# Varying a minibinder against a DUF2848 protein

The target is a DUF2848 domain-containing protein from Pseudomonadota.

Target sequence: MTPFTLDAASLPITITALVIAGWAGRDAAAVQHHIDELAAIGVKPPRVTPLFYRVGAGLLTTGPAIEVAGTGSTGEAEAVLIGHAGEMLVGVGSDHTDRMAEAAGVTWSKQMCPKPVSAELWRYADVEPHWDRLELSSLVLQNGVWRDYQRGAMTGLRHPDDLVARYTGTARLDDGTAMYCGTMPAIAPISFAQAFAATLFDPVLGRTLVCRYAILALPLAD

Starting minibinder: DEFRDALLDLLKKMHKQKTPENWKALLKLVRANSMPTQFFNVEALDASNEKDPEQLWKIGVWYMRQ

The two are predicted to dock like this:
Amino acid sequence: MTPFTLDAASLPITITALVIAGWAGRDAAAVQHHIDELAAIGVKPPRVTPLFYRVGAGLLTTGPAIEVAGTGSTGEAEAVLIGHAGEMLVGVGSDHTDRMAEAAGVTWSKQMCPKPVSAELWRYADVEPHWDRLELSSLVLQNGVWRDYQRGAMTGLRHPDDLVARYTGTARLDDGTAMYCGTMPAIAPISFAQAFAATLFDPVLGRTLVCRYAILALPLAD
Amino acid sequence: DEFRDALLDLLKKMHKQKTPENWKALLKLVRANSMPTQFFNVEALDASNEKDPEQLWKIGVWYMRQ
Repeated sequence: MTPFTLDAASLPITITALVIAGWAGRDAAAVQHHIDELAAIGVKPPRVTPLFYRVGAGLLTTGPAIEVAGTGSTGEAEAVLIGHAGEMLVGVGSDHTDRMAEAAGVTWSKQMCPKPVSAELWRYADVEPHWDRLELSSLVLQNGVWRDYQRGAMTGLRHPDDLVARYTGTARLDDGTAMYCGTMPAIAPISFAQAFAATLFDPVLGRTLVCRYAILALPLAD
Repeated sequence: DEFRDALLDLLKKMHKQKTPENWKALLKLVRANSMPTQFFNVEALDASNEKDPEQLWKIGVWYMRQ
């Protein structure tokens, strides 16, 4: 069971399915333009957008650190939806992804890294009415200095209701399903960091979710 | 931005015709801009295999996917 909290109370949840939404930009024309650019250089377009990646549920962690293979991986800040007791809960997390393996294939680049998430959750019903006012950001620790890595409003990404409807055909995630709801581009060079912090800020209710973790690079045997 | 546009234009050209001249142009572009990532050792590519067009192509395509 994953040790979450809701309203400062312990809420252990068994996560049985982990889903990563890709190609989740809200502007369909911008998404199609990017697809067309990649097609012009020989990259096969995705069959559908958004595209949902299933990765092992055991990759999800609320722990203070992750272990990764070498120095080829980075975080990606994402809002996280969790189905629980017939409702949805909200966290902030990181789709930590091996960028070296991504050149070979996206699915296993995502499978190679743990998926951090905040232990603190919100009720989705409390934030859904003002979802587009939420602010998603991240910081990276490099050479002992925390630097801005991502920053943007949730207006840049598909609304979670849309993602959930497309994935499930219904209005809710099944209990024990966690969905990472897409990320925005980095505003700094894509490079290895010693730690990552993803933040989801709610200016309406005046509160913040944080997912912060150290990144421990394991030596490569070969 | 200017690097991304230049890279896309060159990758389109290389997709149509892969010539030694295009490989050298790609390596030059990536080096001149210190490829805005630390995951690929472009200097090692140049030092170890200047005629490895597939690897340099994959790095270029990887960047465009970001």

All structures and binding outcomes here are computed, and none has been checked by experiment.

## 1. R65D

R65D makes a far poorer predicted binder than the starting design. In binder helix 4, R65 lies against target L38, whereas the aspartate variant cannot be placed reliably. Aspartate reverses the charge and shortens the side chain, and either could matter.

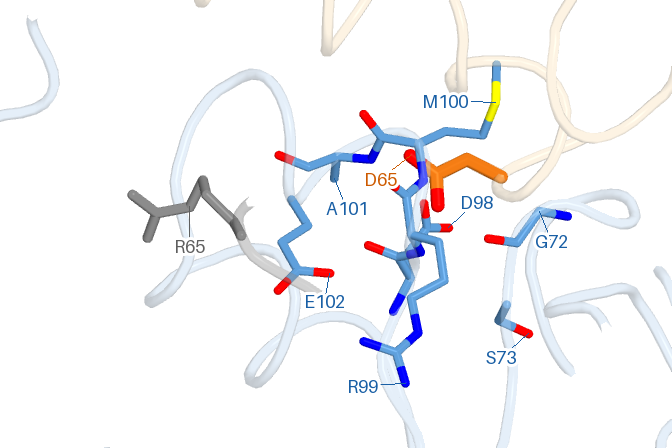
R65D overlaid on the earlier pose near target D98, R99 and E102, with the old side chain gray, the new one orange and target residues blue. These views use one predicted model apiece and draw its polar contacts as dashes; only those that persist from model to model count as bonds in the text.

## 2. L8R/T37Y/Q38E

With L8R/T37Y/Q38E, predicted binding is much weaker. Binder L8, in helix 1, originally touches target E37. In helix 3, Q38 meets target S191, while T37 has no regular partner. The variant has no dependable binding position, and the effects of its new charges and added ring cannot be separated.

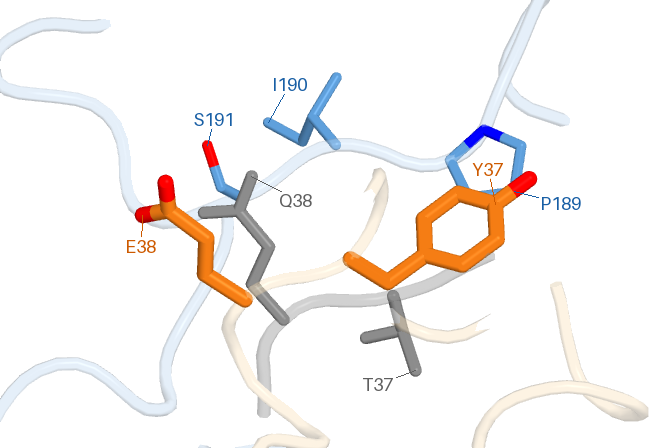
Q38E and T37Y beside target P189, I190 and S191.

## 3. T37V/R65Q/Q66L

The T37V/R65Q/Q66L variant is less likely to bind, by the model, and its placement is uncertain. The binder's terminal Q66 had hydrogen-bonded to target R99 and touched I190. Leucine cannot make that side-chain bond, but the loss could also come from replacing R65 at target L38, or from valine at the noncontacting position 37.

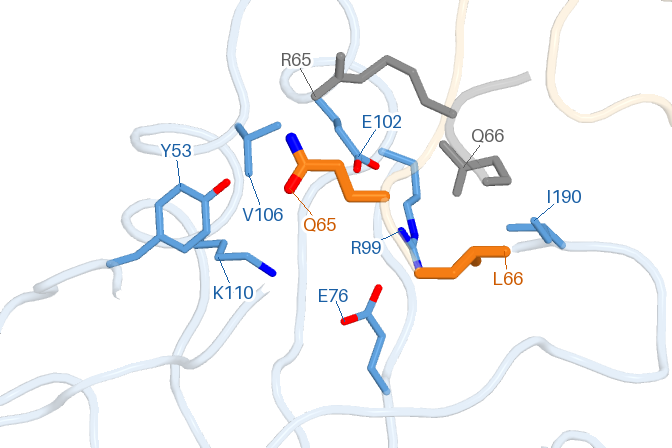
R65Q and Q66L overlaid on the earlier pose, with target R99, E102, V106 and I190.

## 4. R4E/K12R/W62Y

R4E/K12R/W62Y is predicted to bind far more weakly. In helix 1, R4 had formed a salt bridge with target E37, and K12 had touched target A40. W62, in helix 4, had lain against target R99, E102 and I190 and bonded to the R99 backbone. Glutamate could repel E37 and tyrosine offers a smaller ring, but no trustworthy pose emerges to show which matters.

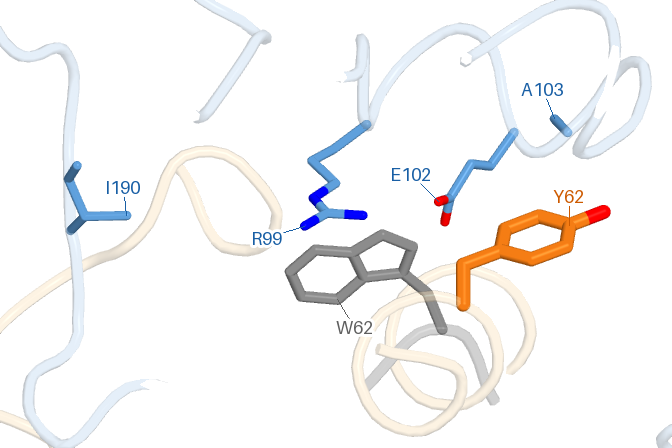
W62Y among target R99, E102, A103 and I190.

## 5. P36I

P36I gives a better predicted binder and becomes the current lead. The helix 3 proline only grazes target P189 and I190, and isoleucine makes no consistent target contact. Neighboring binder M35, however, gains contact with P189. The benefit may be indirect, with the loss of proline's backbone constraint letting this segment settle differently.

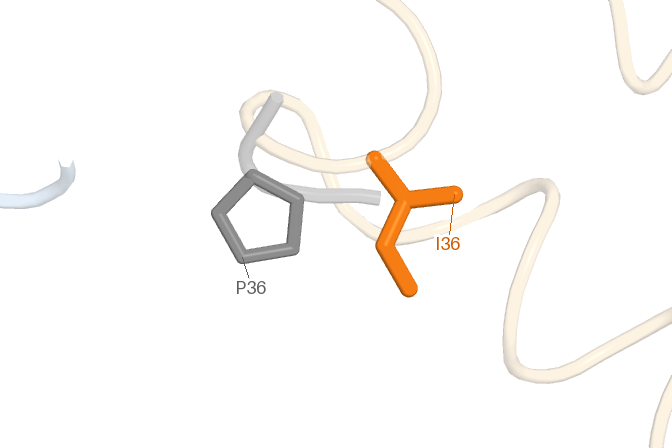
P36I, with the old binder overlaid on the new pose and no target residue close enough to draw.

## 6. P20D/M35E/N41D

Predicted binding falls far below the current lead with P20D/M35E/N41D, and the model finds no convincing arrangement. Of these binder residues, only M35 had steadily touched the target, at P189 and I190. P20 sits in helix 2 and N41 in a loop. Every substitution adds negative charge, but none can be singled out.

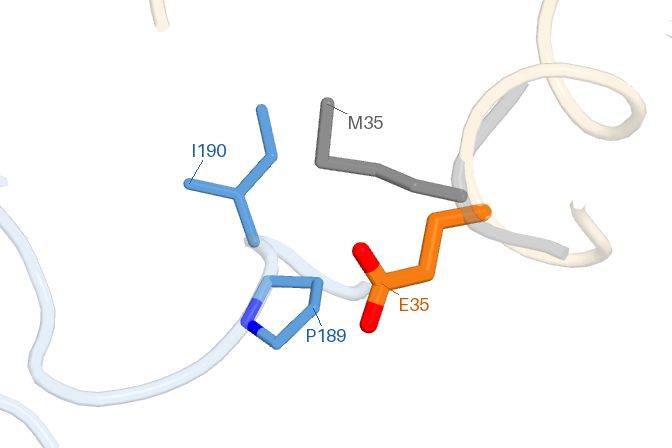
M35E overlaid on the earlier pose beside target P189 and I190.

## 7. W62Y

On its own, W62Y yields a much poorer predicted binder. The lead's tryptophan touches target R99, E102, A103 and I190, and hydrogen-bonds to E102 and the R99 backbone. Tyrosine still touches R99 and E102 but loses the rest, including the bonds. This site seems to need the indole's breadth and bonding geometry, so this substitution may also account for much of variant 4's decline.

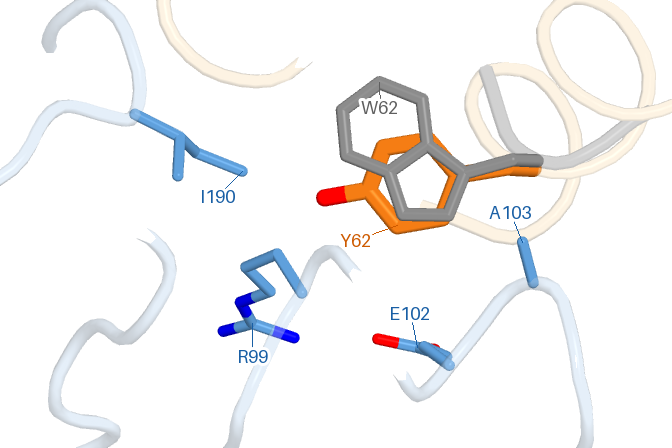
W62Y alone, facing target R99, E102, A103 and I190.

## 8. F39L/V61I/M64F

F39L/V61I/M64F is far less likely to bind, by the model. Binder F39, in helix 3, had nestled among target G72, T74, R99, I190 and S191. In helix 4, V61 had met target V43, and M64 target I41. Leucine may underfill the first site, or the larger residues may crowd the others, but the pose is too uncertain to tell.

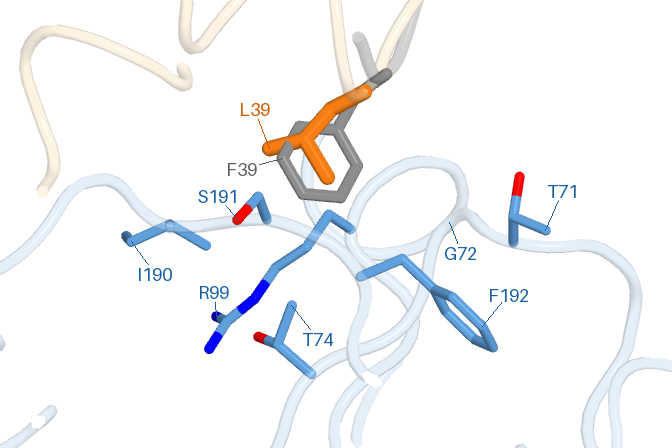
F39L surrounded by target G72, T74, R99, I190 and S191.

## 9. Q38E/M64L/R65N

Q38E/M64L/R65N leaves predicted binding about the same, and the current lead stays. Binder E38 keeps the contact with target S191 and adds a hydrogen bond to the F192 backbone. L64 only brushes target H34 and I41, while N65 trades the L38 contact for a bond to H34. Elsewhere, binder K12 reaches target I41, and Q66 loses its bond to target R99.

Gains and losses may cancel. In this combination, at least, position 38 accepts a negative charge and position 65 manages without a positive one.

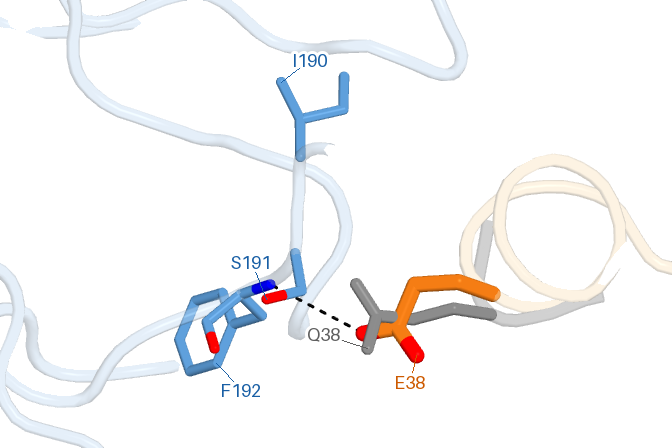
Q38E next to target I190, S191 and F192.

## 10. Q38M

Predicted binding is weaker with Q38M. Methionine still touches target S191, but other contacts disappear: binder M35 with target P189, F39 with T74, and W62 with I190. Since glutamate was tolerated in variant 9, a polar tip here may help seat the surrounding residues.

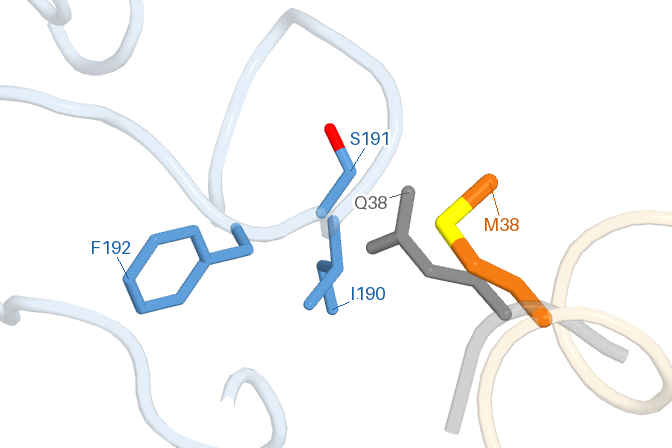
Q38M alongside target I190, S191 and F192.

## 11. L11M/H15N/M35E

L11M/H15N/M35E is predicted to bind more tightly, and all three substitutions enter the current lead. In helix 1, M11 preserves leucine's contact with target I41. N15 also stays against I41, giving up histidine's G42 contact while bonding to the target A40 backbone. Binder E35 still touches target P189 and now bonds to the I190 backbone.

These backbone hydrogen bonds plausibly outweigh the lost bond between binder Q66 and target R99, though no substitution can take sole credit. M35E also appeared in variant 6, so its companions evidently matter.

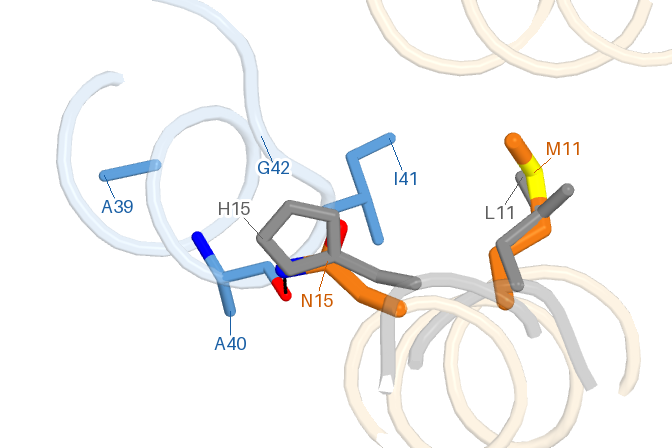
H15N and L11M along target A39, A40, I41 and G42.

## 12. K12M/E35V/F39H

The model rates K12M/E35V/F39H far less likely to bind and cannot settle on a pose. Binder K12 had touched target A40. Valine lacks the carboxylate of E35, which had bonded to the target I190 backbone, and histidine puts a smaller, more polar ring in F39's place between target G72, R99 and I190. Any of these could contribute.

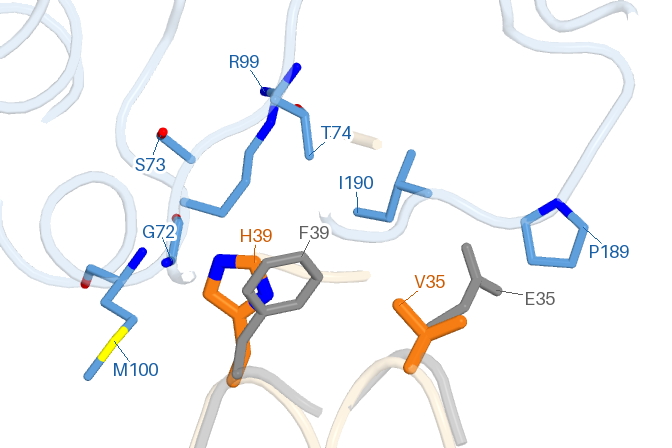
F39H and E35V overlaid on the earlier pose near target G72, R99, P189 and I190.

## 13. K12I/E35Y/R65I

K12I/E35Y/R65I is a far poorer predicted binder. The new residues still touch target A40, P189 and L38, respectively, but position 35 loses its bond to the target I190 backbone, and the backbone of position 65 no longer bonds to H34. Binder Q38 shifts its hydrogen bond from the target F192 backbone to that of S191, and F39 loses I190 and S191. Nonpolar contact seems a poor replacement for the lead's polar anchors.

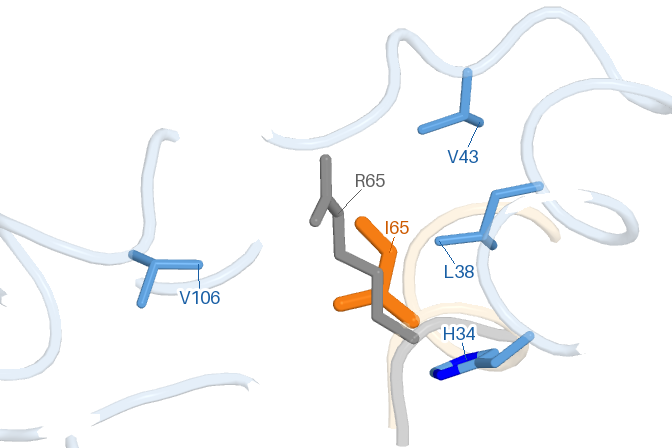
R65I near target H34, L38, V43 and V106.

## 14. L8M/M11Q/E35I

For L8M/M11Q/E35I, predicted binding is much weaker, with no reliable docking position. Binder L8 had rested on target E37 and M11 on target I41. Glutamine may be too polar for I41, and isoleucine at 35 cannot offer a side-chain bond to target I190, but neither explanation is tested alone.

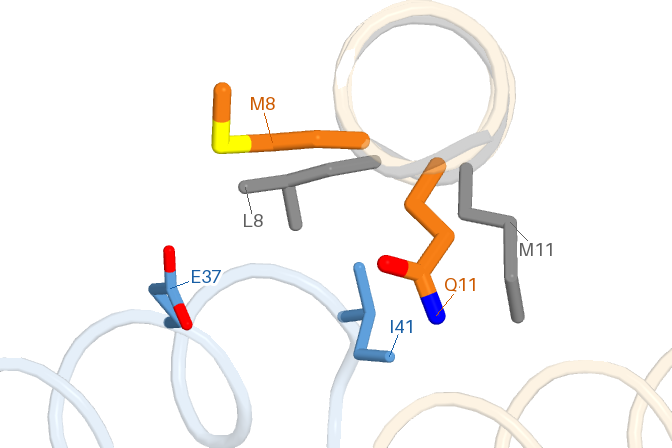
L8M and M11Q overlaid on the earlier pose beside target E37 and I41.

## 15. N41P/K51V/P53R

Predicted binding is stronger with N41P/K51V/P53R, which becomes the current lead. Binder position 41 lies in a loop, and 51 and 53 in helix 4. None touches the target steadily before or after, so contacts do not explain the gain. A stiffer loop or a more regular helix is one possibility.

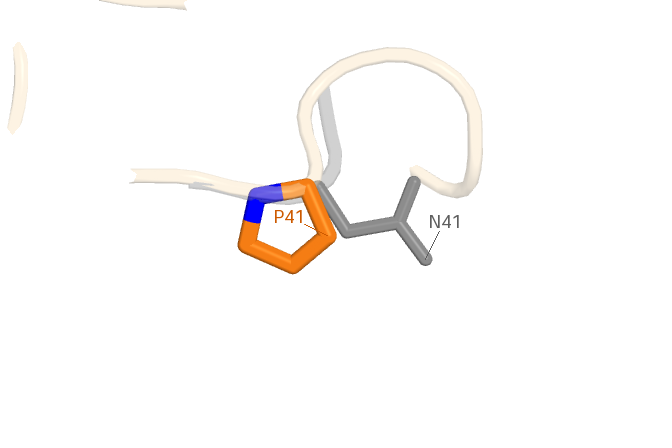
N41P, with no target residue near enough to draw.

## 16. M11D/F40Y/R65Y

M11D/F40Y/R65Y is predicted to bind much more weakly, and its orientation is unresolved. In the lead, M11 touches target I41, loop residue F40 touches target M100 and A103, and R65 lies against target L38. Aspartate and the added hydroxyl at 40 may suit these nonpolar partners poorly, while the ring at 65 may not fit.

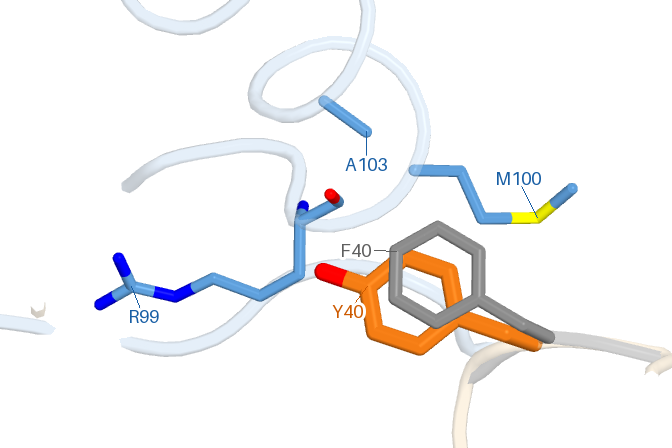
F40Y overlaid on the earlier pose by target R99, M100 and A103.

## What the target wants

The best design is variant 15, carrying L11M/H15N/E35-containing helices from variant 11 and I36 from variant 5; its full set of changes is L11M/H15N/M35E/P36I/N41P/K51V/P53R. It is a far better predicted binder than the start, with a confidently modelled interface.

Final sequence: DEFRDALLDLMKKMNKQKTPENWKALLKLVRANSEITQFFPVEALDASNEVDREQLWKIGVWYMRQ

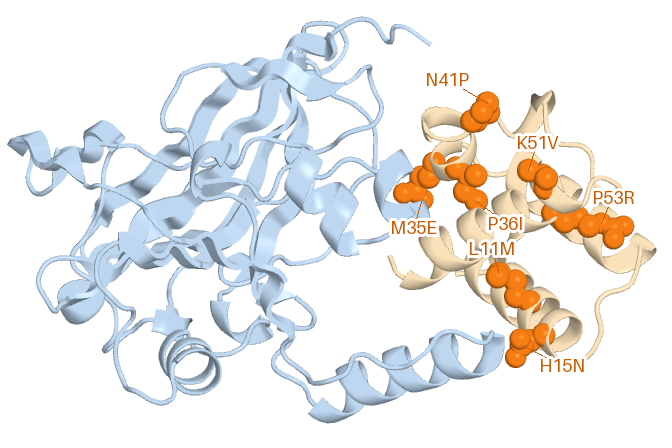
The final complex, with the target pale blue, the binder pale orange and side chains that differ from the start as orange spheres.

The predictions favor an aromatic center around target R99. Tryptophan at binder position 62 has the clearest support, since even tyrosine falls far short. F39 sits between target G72, T74, R99 and I190, and F40 covers M100 and A103, though neither was changed alone. Target I41 and V43 take nonpolar partners: binder M11, W57, V61 and M64.

Around these, the model favors polar side chains that reach the target backbone: binder N15 at A40, E35 at I190 and Q38 at F192. The best design also keeps the salt bridge from R4 to target E37, R65 against L38, and Q66 bonded to E102. Away from steady target contact, isoleucine is preferred to proline at 36, and P41, V51 and R53 help as a set.

The predictions argue against tyrosine at 62, methionine at 38 and aspartate at 65. On evidence from combined substitutions only, they also discourage shrinking F39, making position 11 polar, or trading E35 for a hydrophobic residue.